The target was the UPF0145 protein SAMN05444716_10488 from Streptomyces.

Target sequence: MDIEDFGGGPSAEAEVLVVTTDDVPGRRVARVVGEVFGLTVRSRNLGSQIGSGIKSMFGGELRGLSKTLAETRAQAVERLIEQARARGANAVLAMRYEVSTADFGTEVCAYGTAVVLVDADS

Starting nanobody, numbered sequentially along the chain: QVQLVESGGGLVRTGGSLRLSCAASGSDLYGWRAKWYRQAPGLQREWIATITLEGKVTYASSVEGRFTGSRENEETVYLYLNNLEPEDTAVYYCEVRDLIGFQSYWGQGTQVTVSS

Folding the sequences together gives this model.
Amino acid sequence: MDIEDFGGGPSAEAEVLVVTTDDVPGRRVARVVGEVFGLTVRSRNLGSQIGSGIKSMFGGELRGLSKTLAETRAQAVERLIEQARARGANAVLAMRYEVSTADFGTEVCAYGTAVVLVDADS
Amino acid sequence: QVQLVESGGGLVRTGGSLRLSCAASGSDLYGWRAKWYRQAPGLQREWIATITLEGKVTYASSVEGRFTGSRENEETVYLYLNNLEPEDTAVYYCEVRDLIGFQSYWGQGTQVTVSS
Repeated sequence: MDIEDFGGGPSAEAEVLVVTTDDVPGRRVARVVGEVFGLTVRSRNLGSQIGSGIKSMFGGELRGLSKTLAETRAQAVERLIEQARARGANAVLAMRYEVSTADFGTEVCAYGTAVVLVDADS
Repeated sequence: QVQLVESGGGLVRTGGSLRLSCAASGSDLYGWRAKWYRQAPGLQREWIATITLEGKVTYASSVEGRFTGSRENEETVYLYLNNLEPEDTAVYYCEVRDLIGFQSYWGQGTQVTVSS
């Protein structure tokens, strides 16, 4: 029997649930902890930027950049989760990404509302 | 489309050491956490360590100081089992927790047996 879904062992690490919705079916917000975020900045690679500009002119998918941006999102989400956990939350609701580009590179911010969820029939 | 390979288990004497590995890859797997568990016969599965994407490791109190986790790269993590005792005998599992889709992938487990 797989019991990890509910943290059945005494040493099970609490999981922080992240959703883009305002609620989670079957759960209610017992406490709002506040806004949390995770920031990641990837430095600009001049050689990759030159190649990306050429491919953009021809309309093709820039798979190297797509992969790098996806990895950057994962890192931002990890940092978001750690901030939420450190503040005693078990969930982040309404998570969103903000992506910006500057001279130093690409910034990805994952942000949302950290909360404590409990079962709805309490 | 996630491929997950666990290895490193085996038979070792009391006081011995093993290195477990968990390697995961996939076309849509861009960042993940590893969670290590073990399950001895007749007991509940026990969480023992988490290795984050950036390489931070947290441990259950039952193994802290004897086990060491590390992330080699985006695809591979290790769990070093030191000063093994017969009570450490179990099937060890790696859960790959995807940070984008929030899905989990599990390996088949690797047997660790510690003899007197």

All structures and effects on binding described here were computed, not measured.

## Mutant 1: F102T

With F102T in place, predicted binding was weaker than for the parent, the starting nanobody. In the binder's CDR3, Phe102 had rested against target Val18 and Val77, whereas threonine only grazed Leu17. The small, polar side chain probably could not cover this hydrophobic patch, and the change was dropped.

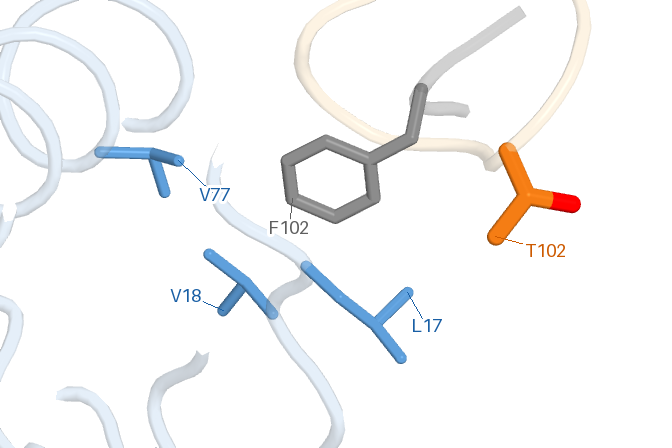
F102T near target Leu17, Val18 and Val77, with the old side chain in gray, the new one in orange and target residues in blue. These views use one predicted model apiece and draw its polar contacts as dashes; the description keeps to bonds found in a majority of the models.

## Mutant 2: R33G/I100V

Predicted binding after R33G/I100V was weaker. In the parent, CDR1 Arg33 formed salt bridges with target Glu78 and Glu82, and CDR3 Ile100 lay against target Arg73 and Ala74. The mutant could not be placed reliably on the target. Losing the positive charge or shortening the hydrophobic side chain could each have been responsible, and neither change was kept.

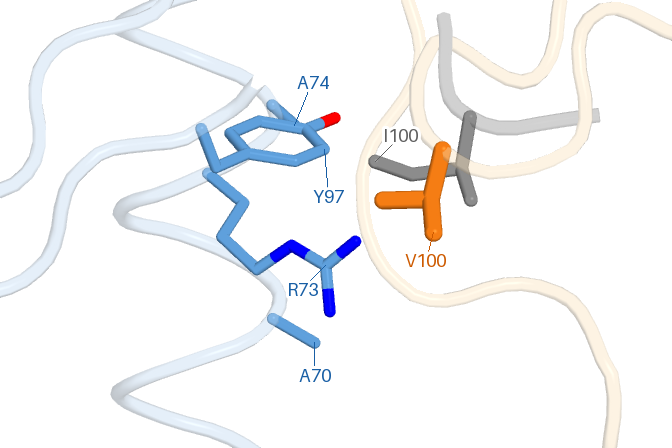
I100V with target Ala70, Arg73, Ala74 and Tyr97.

## Mutant 3: L53Y/L99F

Carrying L53Y/L99F, the binder formed a predicted interaction far weaker than the parent's. CDR2 Leu53 had fitted against target Ala74, Gln75 and Glu78, and CDR3 Leu99 against Ala74 and Glu78. No dependable binding mode emerged for the mutant. Aromatic rings may have been too bulky for this closely fitted stretch of helix, so both leucines stayed.

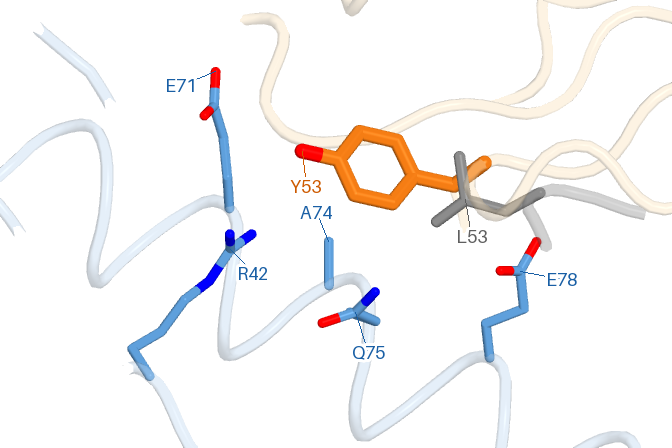
L53Y with target Arg42, Glu71, Ala74, Gln75 and Glu78.

## Mutant 4: L99R

Predicted binding strength for L99R seemed far lower than for the parent, and the change was discarded. Arginine might look like a good partner for target Glu78, but the mutant had no well-defined position on the target. The leucine's nonpolar fit against Ala74 and Glu78 apparently mattered more than a possible charge pair.

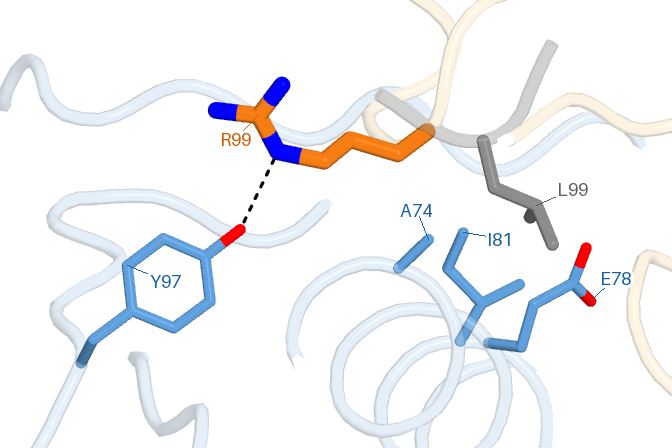
L99R with target Ala74, Glu78, Ile81 and Tyr97.

## Mutant 5: E95R

In the model, E95R appeared favorable to binding. Neither glutamate nor arginine at this CDR3 position made a steady target contact. The binder shifted, however, and its Lys35 and Arg97 gained hydrogen bonds to the backbone of target Glu13 and Val16, respectively. Reversing the charge near this acidic loop plausibly helped indirectly. This mutant became the parent.

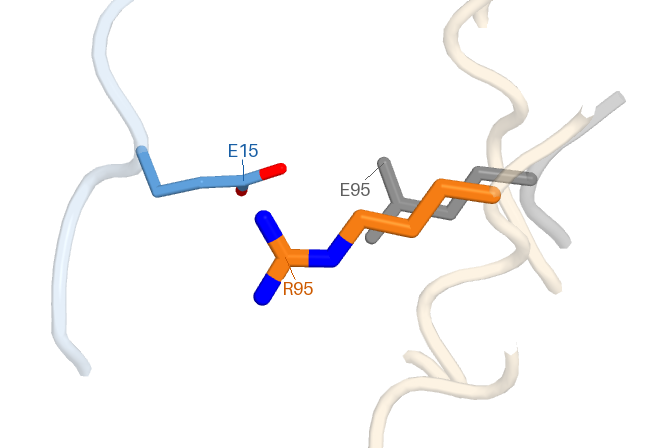
E95R with target Glu15.

## Mutant 6: I100L/F102L

Set against the new parent, I100L/F102L was predicted to be a far weaker binder. Ile100 had contacted target Arg73 and Ala74, and Phe102 had covered Val18, but the mutant's placement was uncertain. Both changes preserved hydrophobicity, which suggested that shape also mattered at one or both positions. The pair was not retained.

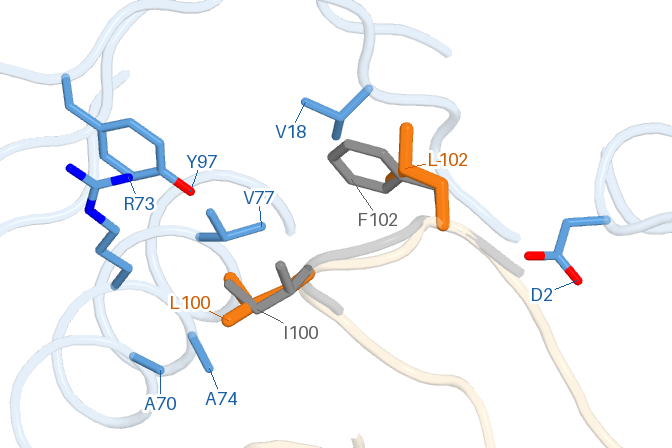
I100L/F102L with target Asp2, Val18, Ala70, Arg73, Ala74, Val77 and Tyr97.

## Mutant 7: R97I/L99K

With R97I/L99K in place, modelled binding was far weaker, and the parent was kept. CDR3 Arg97 had formed a salt bridge with target Glu15 and a hydrogen bond to the Val16 backbone, while Leu99 sat against Ala74, Val77 and Glu78. The mutant gave no trustworthy complex. A positive charge at 99 may again have been unsuitable, though its effect could not be separated from the loss of Arg97.

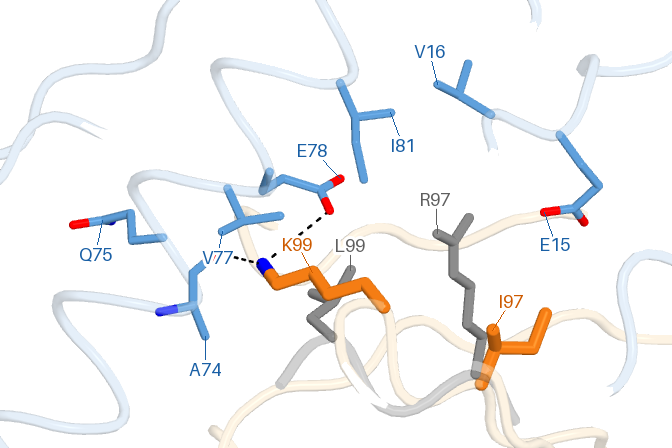
R97I/L99K with target Glu15, Val16, Ala74, Gln75, Val77, Glu78 and Ile81.

## Mutant 8: R33P

Predicted binding after R33P was far weaker, so arginine stayed. Proline could not replace the salt bridges to target Glu78 and Glu82, and the model found no convincing way to seat the mutant. Together with R33G/I100V, this pointed to a need for the charge, although both proline and glycine can also disturb the backbone.

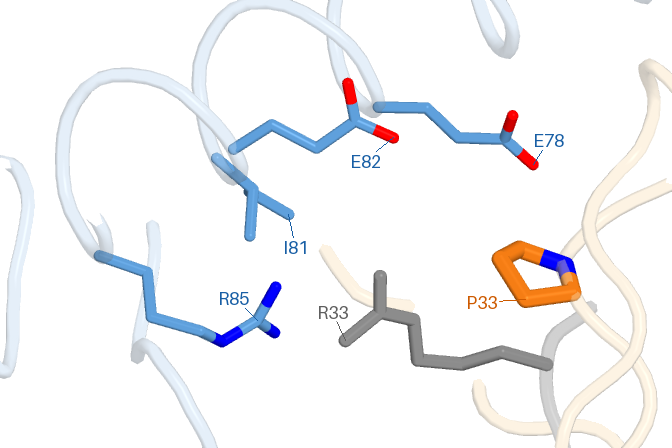
R33P with target Glu78, Ile81, Glu82 and Arg85.

## Mutant 9: R97L

Carrying R97L, the binder formed a predicted interaction that roughly matched the parent's. Leucine gave up the salt bridge to target Glu15 and the hydrogen bond to Val16, but nestled against Phe6 and Glu15. Meanwhile, binder Arg33 gained a salt bridge to Glu15, perhaps compensating for the lost charge. With no clear gain, the parent kept Arg97.

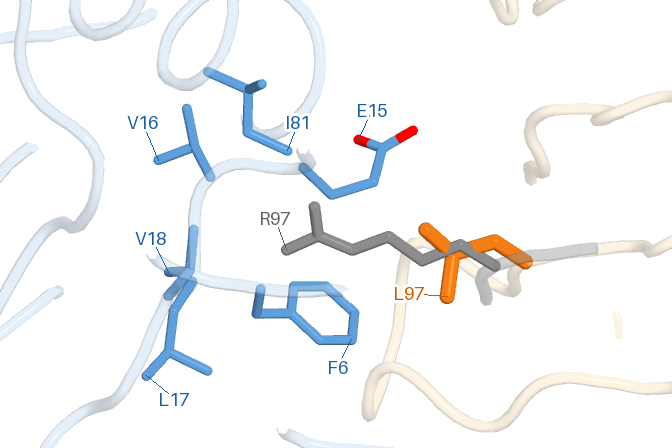
R97L with target Phe6, Glu15, Val16, Leu17, Val18 and Ile81.

## Mutant 10: F102H/S104V

Modelled binding strength for F102H/S104V seemed higher than for the parent. Histidine preserved the contact with target Val18, presumably because it too offers a flat ring. At CDR3 position 104, where serine had made no steady contact, valine reached target Phe6. Binder Arg97 also met Phe6, and Arg95 gained a salt bridge to Glu15. Neither change was tested alone, and both were carried into the next parent.

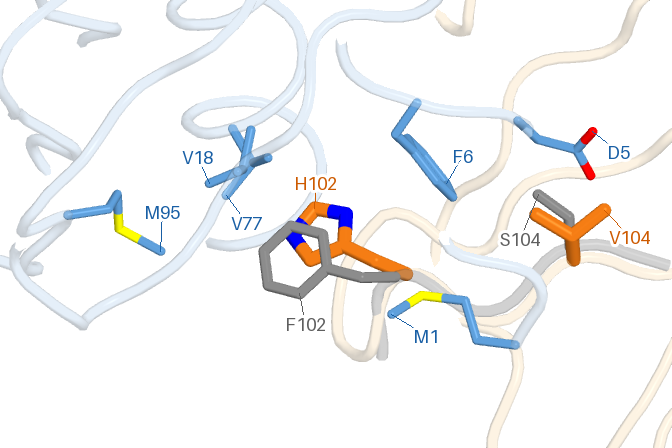
F102H/S104V with target Met1, Asp5, Phe6, Val18, Val77 and Met95.

## Mutant 11: R97Y/L99T

In the predictions, R97Y/L99T appeared highly unfavorable to binding and was set aside. The changes removed Arg97, which had engaged target Phe6, Glu15 and Val16, and Leu99, which had lain against Ala74 and Glu78. The mutant's position remained unresolved. Since position 97 had tolerated leucine, the small, polar threonine at 99 was a likely culprit, but tyrosine could also have contributed.

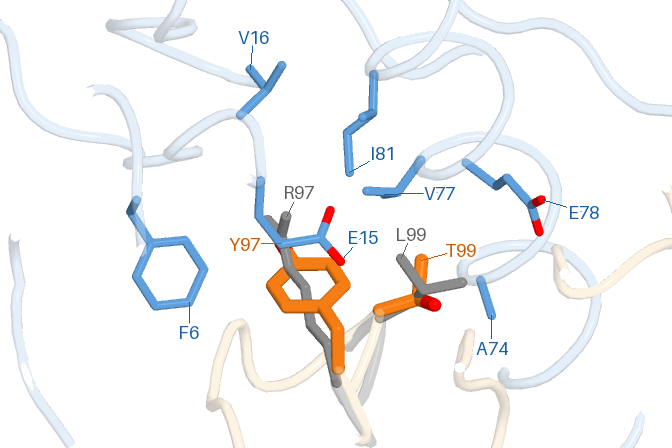
R97Y/L99T with target Phe6, Glu15, Val16, Ala74, Val77, Glu78 and Ile81.

## Mutant 12: Y30F/R97F

Compared with the parent, Y30F/R97F was predicted to be a weaker binder. In CDR1, Phe30 kept the tyrosine's contacts with target Lys67, Ala70 and Glu71. Phe97 touched target Phe6 and Glu15 but lacked arginine's polar bonds, and binder Thr52 lost contact with Glu78. Because R97L had shed the same polar bonds without a clear cost, the contacts did not fully explain the decline. The parent was unchanged.

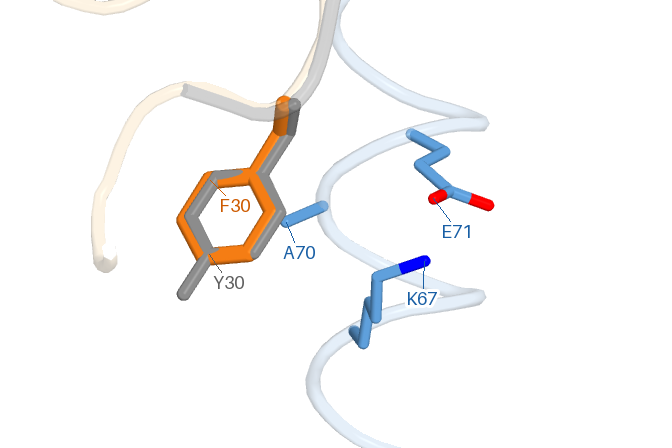
Y30F with target Lys67, Ala70 and Glu71.

## Mutant 13: K35Y/I100L

With K35Y/I100L in place, predicted binding was stronger than for the parent. CDR1 Lys35 had formed a salt bridge with target Glu15 and a hydrogen bond to the Glu13 backbone. Tyrosine instead hydrogen-bonded to Glu15 while still lying against it. Leu100 kept the contacts with target Arg73 and Ala74 and extended them to Ala70. The binder shifted, bringing Arg33 against Glu78 and Trp47 against Ser11, while Arg97 and Val104 left Phe6.

The closer fit along the helix may have helped, though the credit belonged to the pair, which defined the new parent. Leucine's acceptance here also suggested that F102L had been the problem in I100L/F102L.

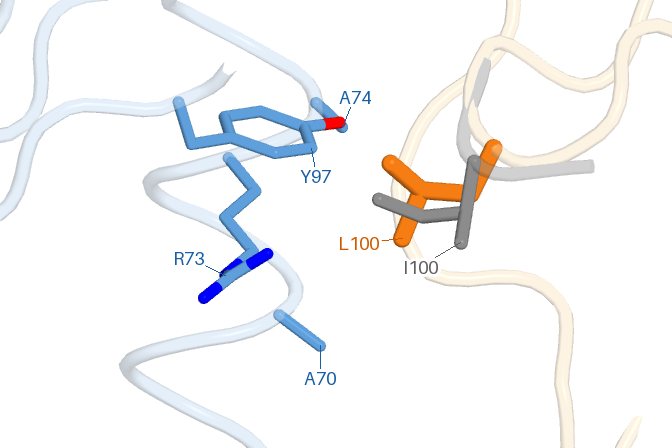
I100L with target Ala70, Arg73, Ala74 and Tyr97.

## Mutant 14: L53I/R95M

Computed binding after L53I/R95M was far weaker. Ile53 still met target Ala74 and Glu78 but no longer Gln75, and Met95 made no steady contact where arginine had paired with Glu15. As the binder shifted, its Glu54 lost a hydrogen bond to Gln75 and its Lys56 lost a salt bridge to Glu82. Either the altered branching or the missing charge could have loosened this network, and both changes were rejected.

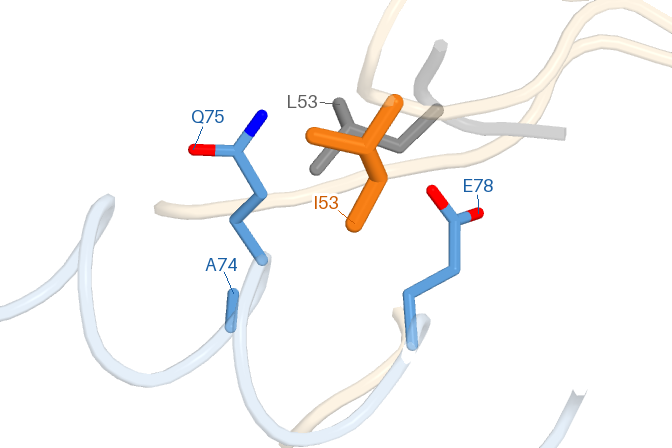
L53I with target Ala74, Gln75 and Glu78.

## Mutant 15: Y30V/Y35R

Carrying Y30V/Y35R, the binder formed a predicted interaction far weaker than the parent's. Val30 touched target Ala70 and Glu71 but fell short of Lys67. Arg35 formed a salt bridge to Glu15 and a hydrogen bond to the Glu13 backbone, much as lysine had. However, binder Arg33 and Leu53 lost their snug fit against Glu78, as did Glu54 against Arg79. The added charge pair apparently could not offset poorer contact with the helix, so both tyrosines stayed.

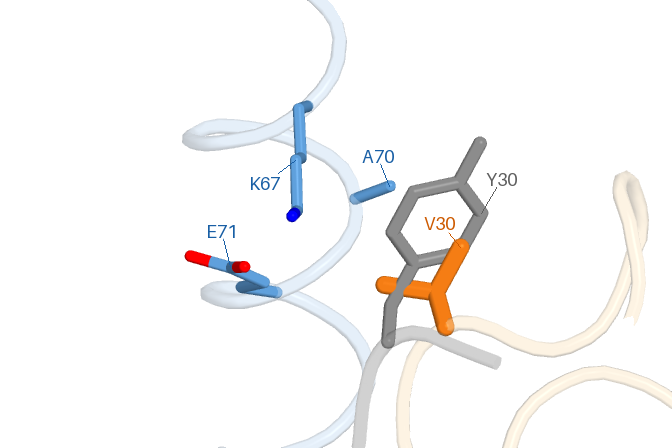
Y30V with target Lys67, Ala70 and Glu71.

## Mutant 16: G31I

Predicted binding strength for G31I seemed far lower than for the parent. CDR1 Gly31 had only brushed target Ala74, and no reliable complex was obtained with isoleucine. A branched side chain may have crowded the helix or disfavored a loop shape that glycine allowed. Glycine was retained.

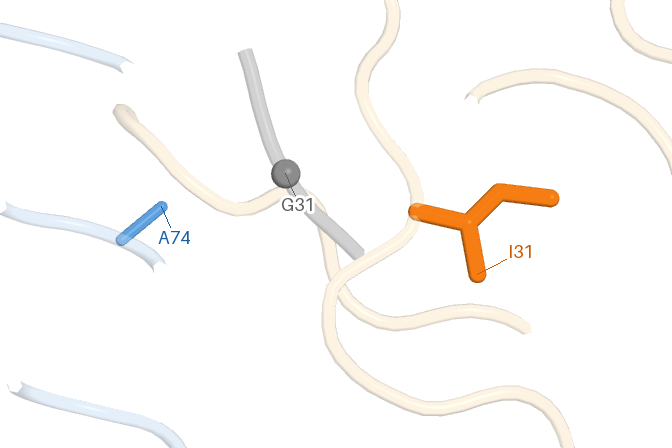
G31I, laid onto the parent's pose, with target Ala74.

## The resulting design

The best design was mutant 13, which combined K35Y/E95R/I100L/F102H/S104V. It was predicted to bind far more strongly than the starting nanobody, and its interface was modelled with confidence.

Final sequence: QVQLVESGGGLVRTGGSLRLSCAASGSDLYGWRAYWYRQAPGLQREWIATITLEGKVTYASSVEGRFTGSRENEETVYLYLNNLEPEDTAVYYCRVRDLLGHQVYWGQGTQVTVSS

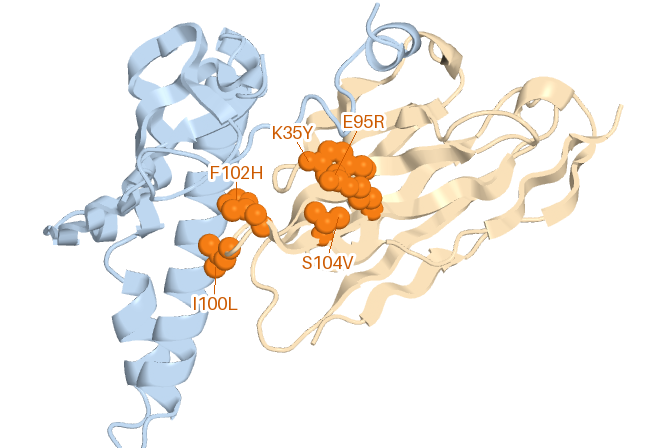
The whole final complex, with the target in pale blue, the binder in pale orange and side chains that differ from the start as orange spheres.

## What the predictions favored

Along the target helix from Lys67 to Glu78, the predictions favored close-fitting side chains: tyrosine at binder position 30 and leucines at 53, 99 and 100, with glycine left at 31. Leu99 appeared especially sensitive, since every mutant replacing it fared far worse, although only arginine was tested alone. Against target Val18, a flat ring at 102 was preferred, either histidine or phenylalanine.

Around this core, the predictions favored complementary charges. Binder Arg33 paired with target Glu78 and Glu82, Glu54 with Arg79, and Lys56 with Glu82. The loop residue Glu15 was held by binder Arg95 and Arg97 and by a hydrogen bond from Tyr35. Position 97 also tolerated leucine, and Val104 ended with no steady contact, so its role remained uncertain.

The changes to avoid, by these predictions, were bulk at 31, charge at 99, loss of Arg33, a small polar residue at 102, and a return to glutamate at 95. An added salt bridge was not enough when the fit against the helix suffered.